Scientist: A tryptophan sits among the hydrophobic side chains of this site on peptide chain release factor 1 from Planctomycetota, with charged residues around them.

The target sequence is: MTSGSPDAPSESPAQLRRRLDLDDDRLRGECVVHTHRTGGPGGQHRNKTESAVRLFHRASGLTVTGEERRSQHQNAANALLRLREAIAVQFRSPLAERCVWPEGVHIRDRKLRVSESNAGFYHALGLALDALAAFRGVPQDAAAWLGVSTSSLARFLADHPKAWREANRIREEHGLPPLKV

The starting minibinder is: LSELIERLREKLEEPGPEAFASAGDLVSAVFDEDGIDPSALSSEDRFAIRRAAVEARLRLRRRAAR

How do they meet?

Colleague: Every structure and outcome here is computed, and none comes from a binding measurement. The binder has 66 residues, so higher numbers belong to the target. Its third helix lays Val54 and Leu58 against that tryptophan, Trp145, and against Phe135, while Phe47 rests by Arg110 and Ala144. Each mutant is compared with the reference, the best design so far.

Scientist: What does p.Arg51Gln + p.Glu55Arg do?

Colleague: The modelled interface improves, and both mutations are kept. Gln51 preserves the arginine's hydrogen bond to the Ala144 backbone. Position 55 previously lay against Arg98 and now also reaches Glu97, whose negative charge may offset having two arginines close together.

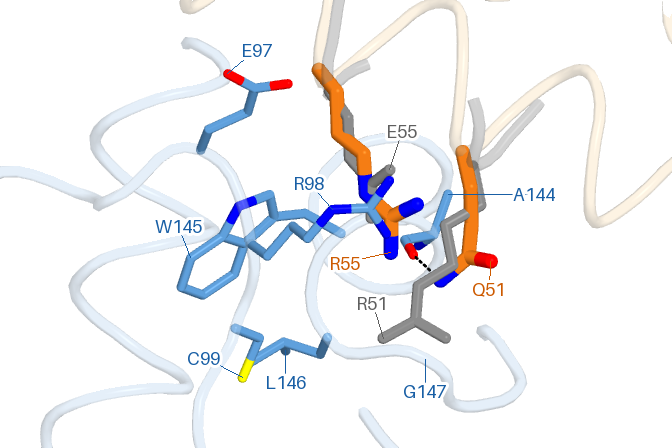
p.Arg51Gln + p.Glu55Arg near Glu97, Arg98 and Ala144, with old side chains gray, new ones orange and target residues blue. Throughout, dashed lines are the polar contacts of just the one model drawn; only those that persist from model to model count as bonds in the text.

Scientist: And p.Glu14Arg + p.Glu44Asp?

Colleague: This mutant improves the modelled interface and becomes the reference. Glu44 only grazed Arg110 in the previous reference, whereas the shorter Asp44 forms a salt bridge with it. That is a plausible cause, though loop position 14, without lasting target contact either way, could contribute indirectly.

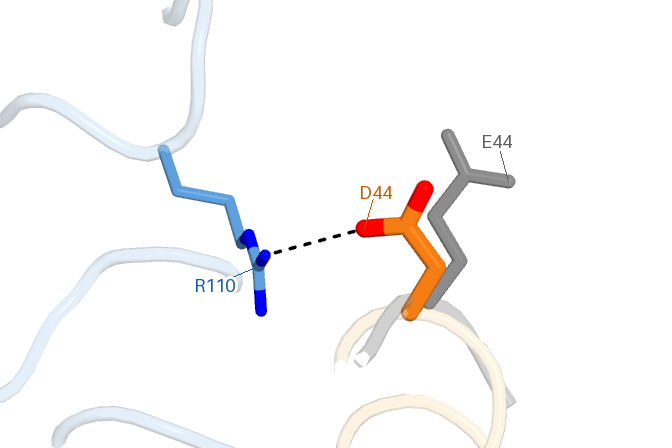
p.Glu44Asp beside target Arg110.

Scientist: What about p.Phe47Asp + p.Leu58Gln?

Colleague: The modelled interface deteriorates sharply, leaving no reliable binding arrangement. Phe47 covered Arg110, Ala144, Gly147 and Val148, while Leu58 nestled among Leu95, Glu97, Phe135 and Trp145. Polar replacements probably suit these largely nonpolar contacts poorly, but their separate costs are unknown.

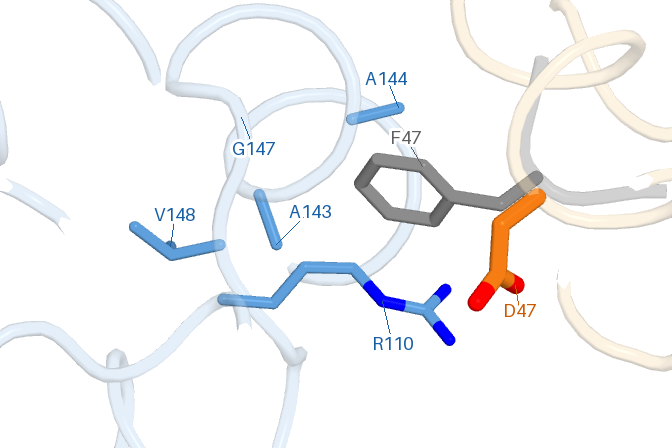
p.Phe47Asp laid onto the reference pose, near target Arg110, Ala144, Gly147 and Val148.

Scientist: How does p.Ala23Lys + p.Arg59Tyr fare?

Colleague: There is a large deterioration in the modelled interface. On the second helix, position 23 loses its backbone hydrogen bond to Asp141. Tyr59, being neutral, cannot replace the arginine's salt bridge to Glu97. Phe47 and Arg50 also slip off Ala144, suggesting a wider disturbance.

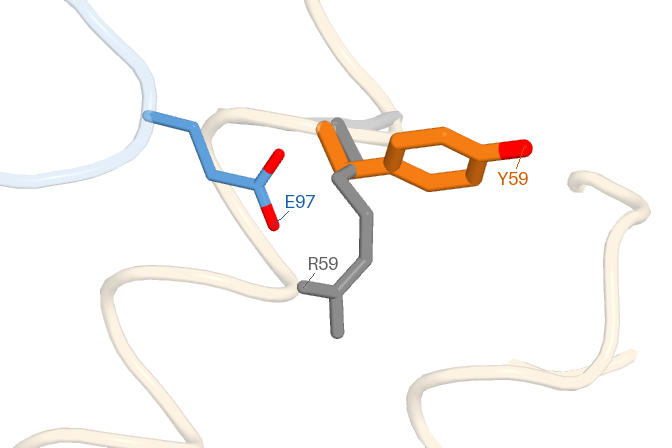
p.Arg59Tyr beside target Glu97.

Scientist: What happens with p.Leu58Phe + p.Arg61Asp?

Colleague: The modelled interface deteriorates greatly. Phe58 touches the loop from Leu95 to Glu97 but loses the leucine's contacts with Phe135 and Trp145, perhaps because the ring fits poorly there. Asp61 gives up the arginine's hydrogen bond to the Ala134 backbone and finds no stable partner.

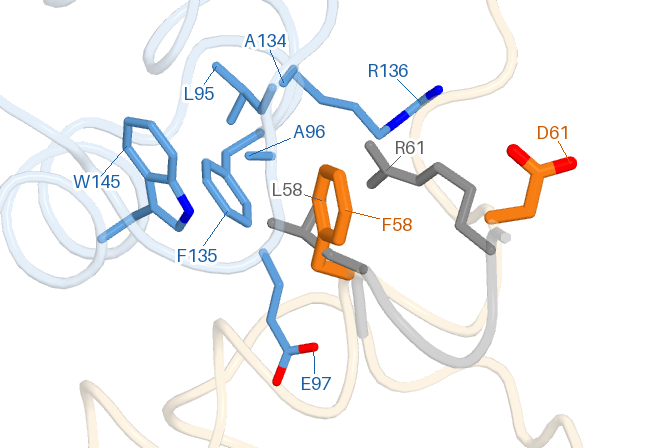
p.Leu58Phe + p.Arg61Asp near target Leu95, Ala134, Phe135 and Trp145.

Scientist: And p.Arg55Glu + p.Arg61Phe?

Colleague: Here the modelled interface deteriorates. Glu55 gains a salt bridge to Arg98 but sits near the similarly charged Glu97. Phe61 trades the Ala134 hydrogen bond for packing against Phe135 and Arg136. Meanwhile Leu58 leaves Trp145, and Arg50 and Gln51 stop packing against Ala144. A new salt bridge evidently guarantees no net gain.

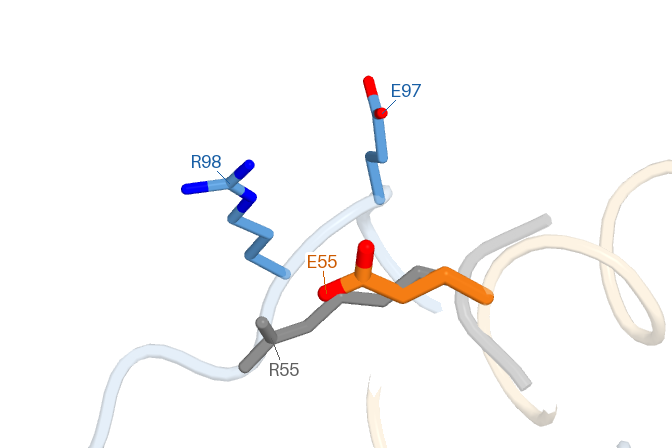
p.Arg55Glu beside target Glu97 and Arg98.

Scientist: What about p.Arg61Phe + p.Arg62Lys?

Colleague: With this pair the modelled interface improves, so both enter the reference. Phe61 again lies against Phe135 and Arg136, removing a positive charge from beside that target arginine. Lys62 hydrogen-bonds to the Leu95 backbone, where Arg62 had no lasting contact. Since the preceding mutant also carries Phe61, its setback may stem from Glu55, though Lys62 differs too.

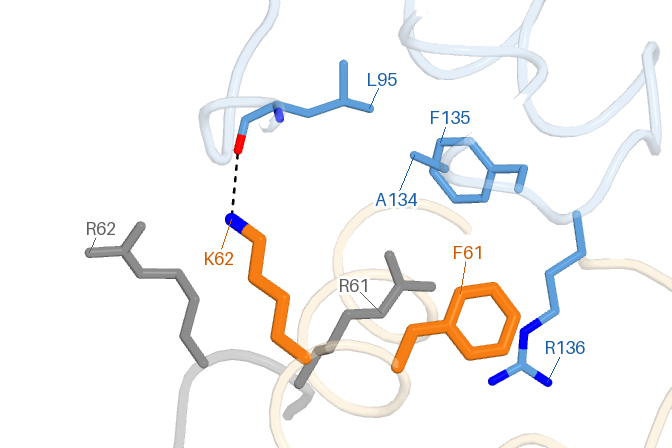
p.Arg61Phe + p.Arg62Lys near target Leu95, Phe135 and Arg136.

Scientist: What follows from p.Arg55Tyr + p.Arg57His?

Colleague: A marked deterioration of the modelled interface. Tyr55 keeps contact with Arg98 and reaches Trp145, but the shorter, mostly neutral His57 loses the salt bridge to Asp141. Although Arg50 picks up that aspartate, Phe61 leaves Phe135 and binder Glu18 loses its bridge to Arg136.

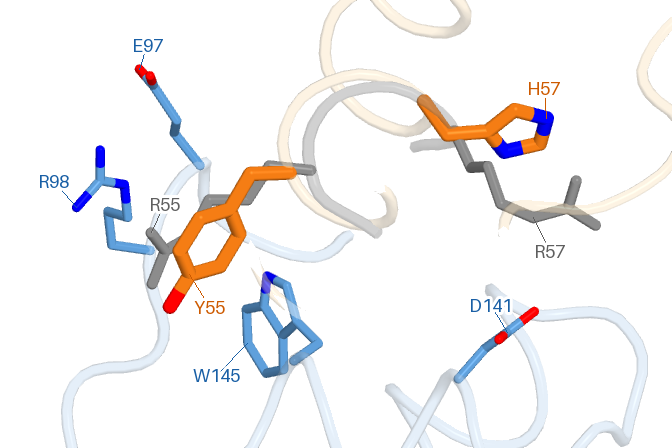
p.Arg55Tyr + p.Arg57His near target Arg98, Asp141 and Trp145.

Scientist: And p.Gln51Arg + p.Arg55Glu, restoring the starting residues?

Colleague: The modelled interface deteriorates substantially. The hydrogen bond from position 51 to Ala144 and the packing of position 55 against Arg98 both fade to glancing contacts. Arg51 made that bond in the starting design, so its behavior seems to depend on the surrounding sequence.

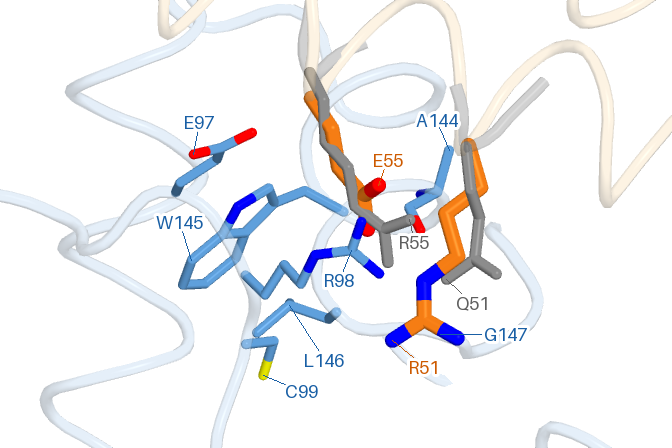
p.Gln51Arg + p.Arg55Glu near target Glu97, Arg98, Ala144 and Trp145.

Scientist: How about p.Ser43Glu + p.Arg57Asp?

Colleague: In this mutant the modelled interface deteriorates severely. Glu43 merely brushes Arg110, which serine held through hydrogen bonds. Position 57, its charge reversed, switches its salt bridge from Asp141 to Arg136, while Glu18 loses Arg136, Phe61 loses Phe135 and Lys62 loses Leu95. Both mutants lacking Arg57 fare badly, hinting that it helps position the helix, though neither isolates it.

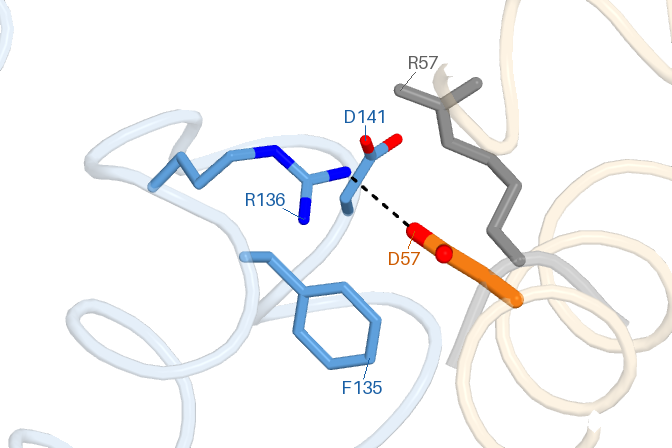
p.Arg57Asp near target Phe135, Arg136 and Asp141.

Scientist: What does p.Ser43Asn + p.Phe61Trp give?

Colleague: The modelled interface is essentially unchanged, and the reference stays. Trp61 meets Phe135 and Arg136 as phenylalanine does, suggesting room for a larger ring. Asn43 loses the serine's hydrogen bonds to Arg110, while Arg59 gains packing against Glu97, so small effects may cancel.

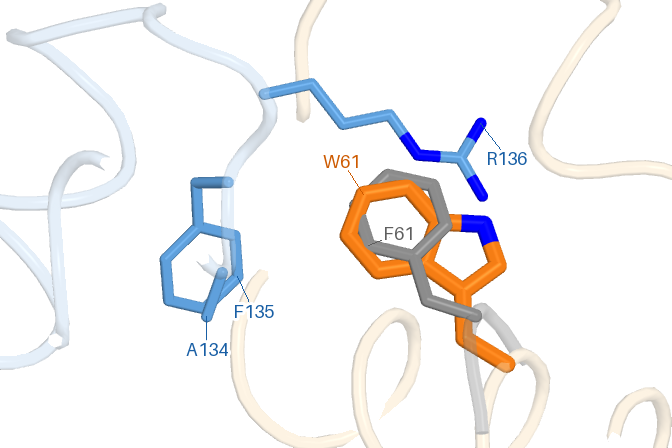
p.Phe61Trp near target Ala134, Phe135 and Arg136.

Scientist: And p.Ala21Leu + p.Asp44Tyr?

Colleague: The modelled interface deteriorates so much that the binder cannot be placed with confidence. Tyrosine removes the charge that paired Asp44 with Arg110, and leucine adds bulk to a loop where Ala21 just skimmed Val138. Either could be responsible.

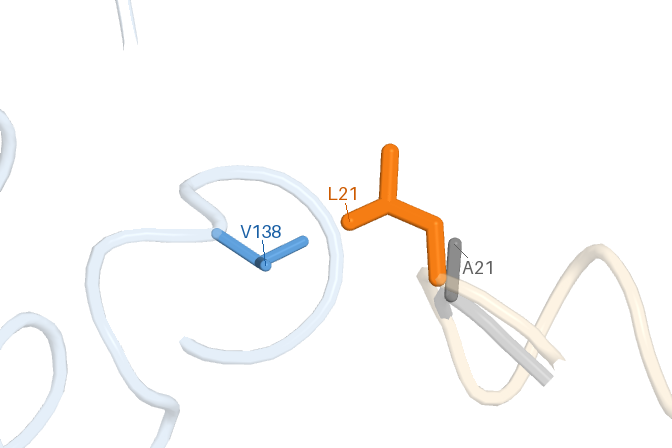
p.Ala21Leu beside target Val138.

Scientist: What is the effect of p.Pro17Val + p.Ser43Asp?

Colleague: It improves the modelled interface, and both mutations carry forward. Asp43 replaces the serine's hydrogen bonds with a salt bridge to Arg110, alongside Asp44, although the bridge from Glu18 to Arg136 is lost. Glutamate and asparagine hardly engaged Arg110 from here, so both length and charge may matter. Loop position 17 has no persistent target contact before or after, and its share is unknown.

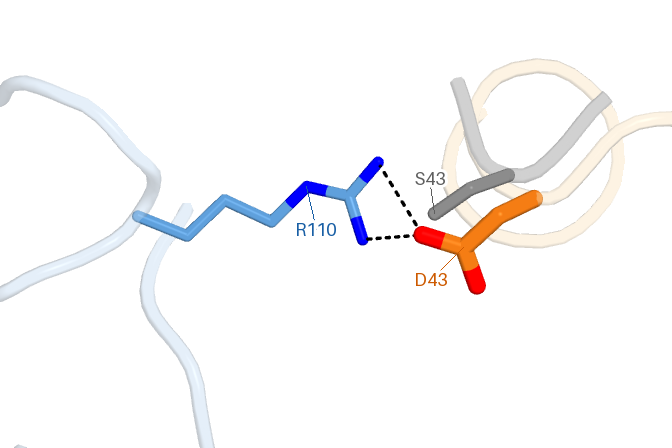
p.Ser43Asp beside target Arg110.

Scientist: How does p.Ser2Ala + p.Gly24Pro compare?

Colleague: The modelled interface holds about level, so neither is adopted. Position 2, on the first helix, makes no regular target contact with either side chain. Pro24 rests against Gln140, whereas glycine only grazed Asp141, but the added contact brings no evident benefit.

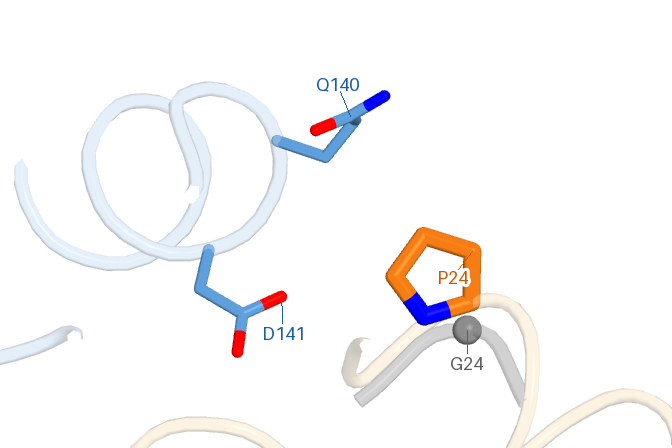
p.Gly24Pro near target Gln140 and Asp141.

Scientist: And p.Gly24Pro + p.Val54Ala?

Colleague: Again the modelled interface is about as good, and the reference stands. Pro24 meets Gln140 as before. Ala54 retains Phe135 and Asp141 but loses the valine's contacts with Ala144 and Trp145. A smaller side chain thus seems tolerated at this central position, at least alongside Pro24.

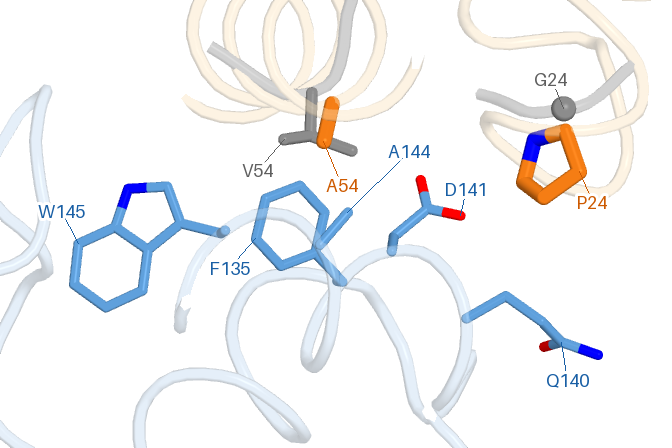
p.Gly24Pro + p.Val54Ala near target Phe135, Gln140, Asp141, Ala144 and Trp145.

Scientist: What about p.Ser22His + p.Lys62Ile?

Colleague: The modelled interface deteriorates considerably. His22 leans on Val138, which the loop's serine scarcely reached, but Ile62 loses the hydrogen bond to the Leu95 backbone. Isoleucine's side chain cannot donate that bond, which may explain the result, though histidine could also strain the loop.

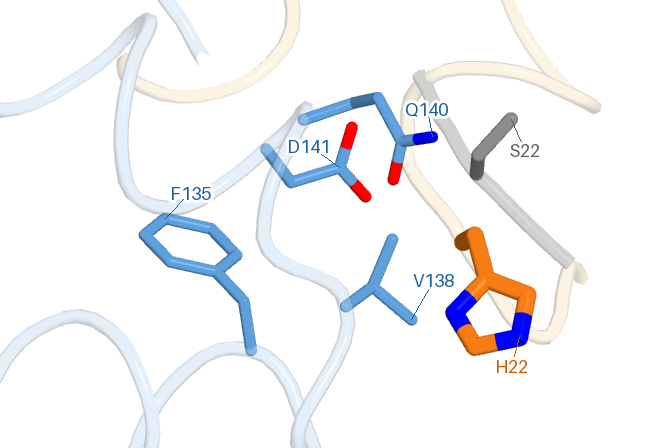
p.Ser22His near target Val138 and Asp141.

Scientist: And p.Val54Tyr + p.Arg59His?

Colleague: Deterioration of the modelled interface is severe, with no trustworthy placement of the binder. Val54 sat among Phe135, Asp141, Ala144 and Trp145, where tyrosine is probably too large. His59 also removes the arginine that paired with Glu97, so crowding is only one candidate.

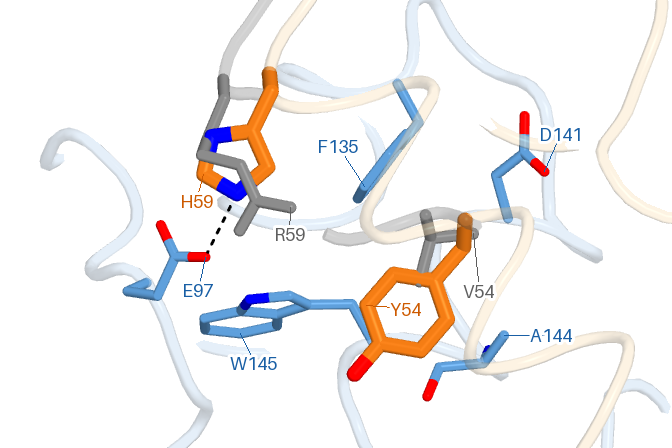
p.Val54Tyr + p.Arg59His near target Glu97, Phe135, Asp141, Ala144 and Trp145.

Scientist: Which design is best overall?

Colleague: The one carrying p.Glu14Arg + p.Pro17Val + p.Ser43Asp + p.Glu44Asp + p.Arg51Gln + p.Glu55Arg + p.Arg61Phe + p.Arg62Lys. Its modelled interface is greatly improved over the start and is predicted with confidence.

Its sequence is: LSELIERLREKLERPGVEAFASAGDLVSAVFDEDGIDPSALSDDDRFAIRQAAVRARLRLFKRAAR

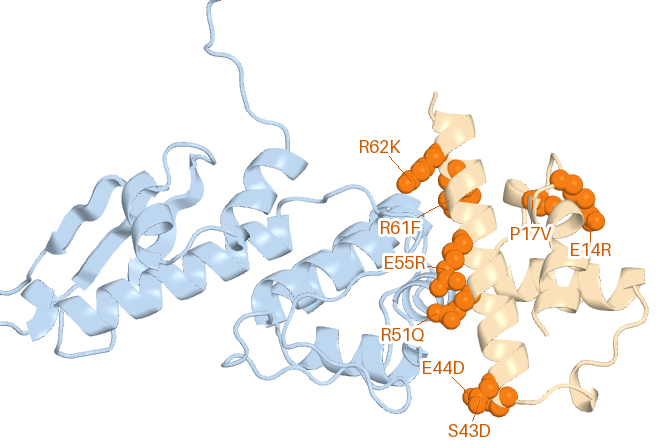
The final complex, with the target pale blue, the binder pale orange and side chains that differ from the start as orange spheres.

Scientist: So what does this target want from a binder?

Colleague: The predictions favor a third helix with a fitted hydrophobic face: phenylalanine at 47, a small side chain such as valine or alanine at 54, leucine at 58 and an aromatic ring at 61. Around it they favor aspartates at 43 and 44 for Arg110, arginine at 57 for Asp141, and arginines at 55 and 59 near Glu97. Gln51 and Lys62 supply hydrogen bonds to the target backbone, while the backbone of Ala23 engages Asp141.

Because the mutations come in pairs, these individual preferences are inferences. With that caution, the predictions argue against polar replacements at 47 and 58, large rings at 54 or 58, glutamate at 55, added bulk at 21 to 23, and giving up the charged side chains at 44, 57, 59 or 62.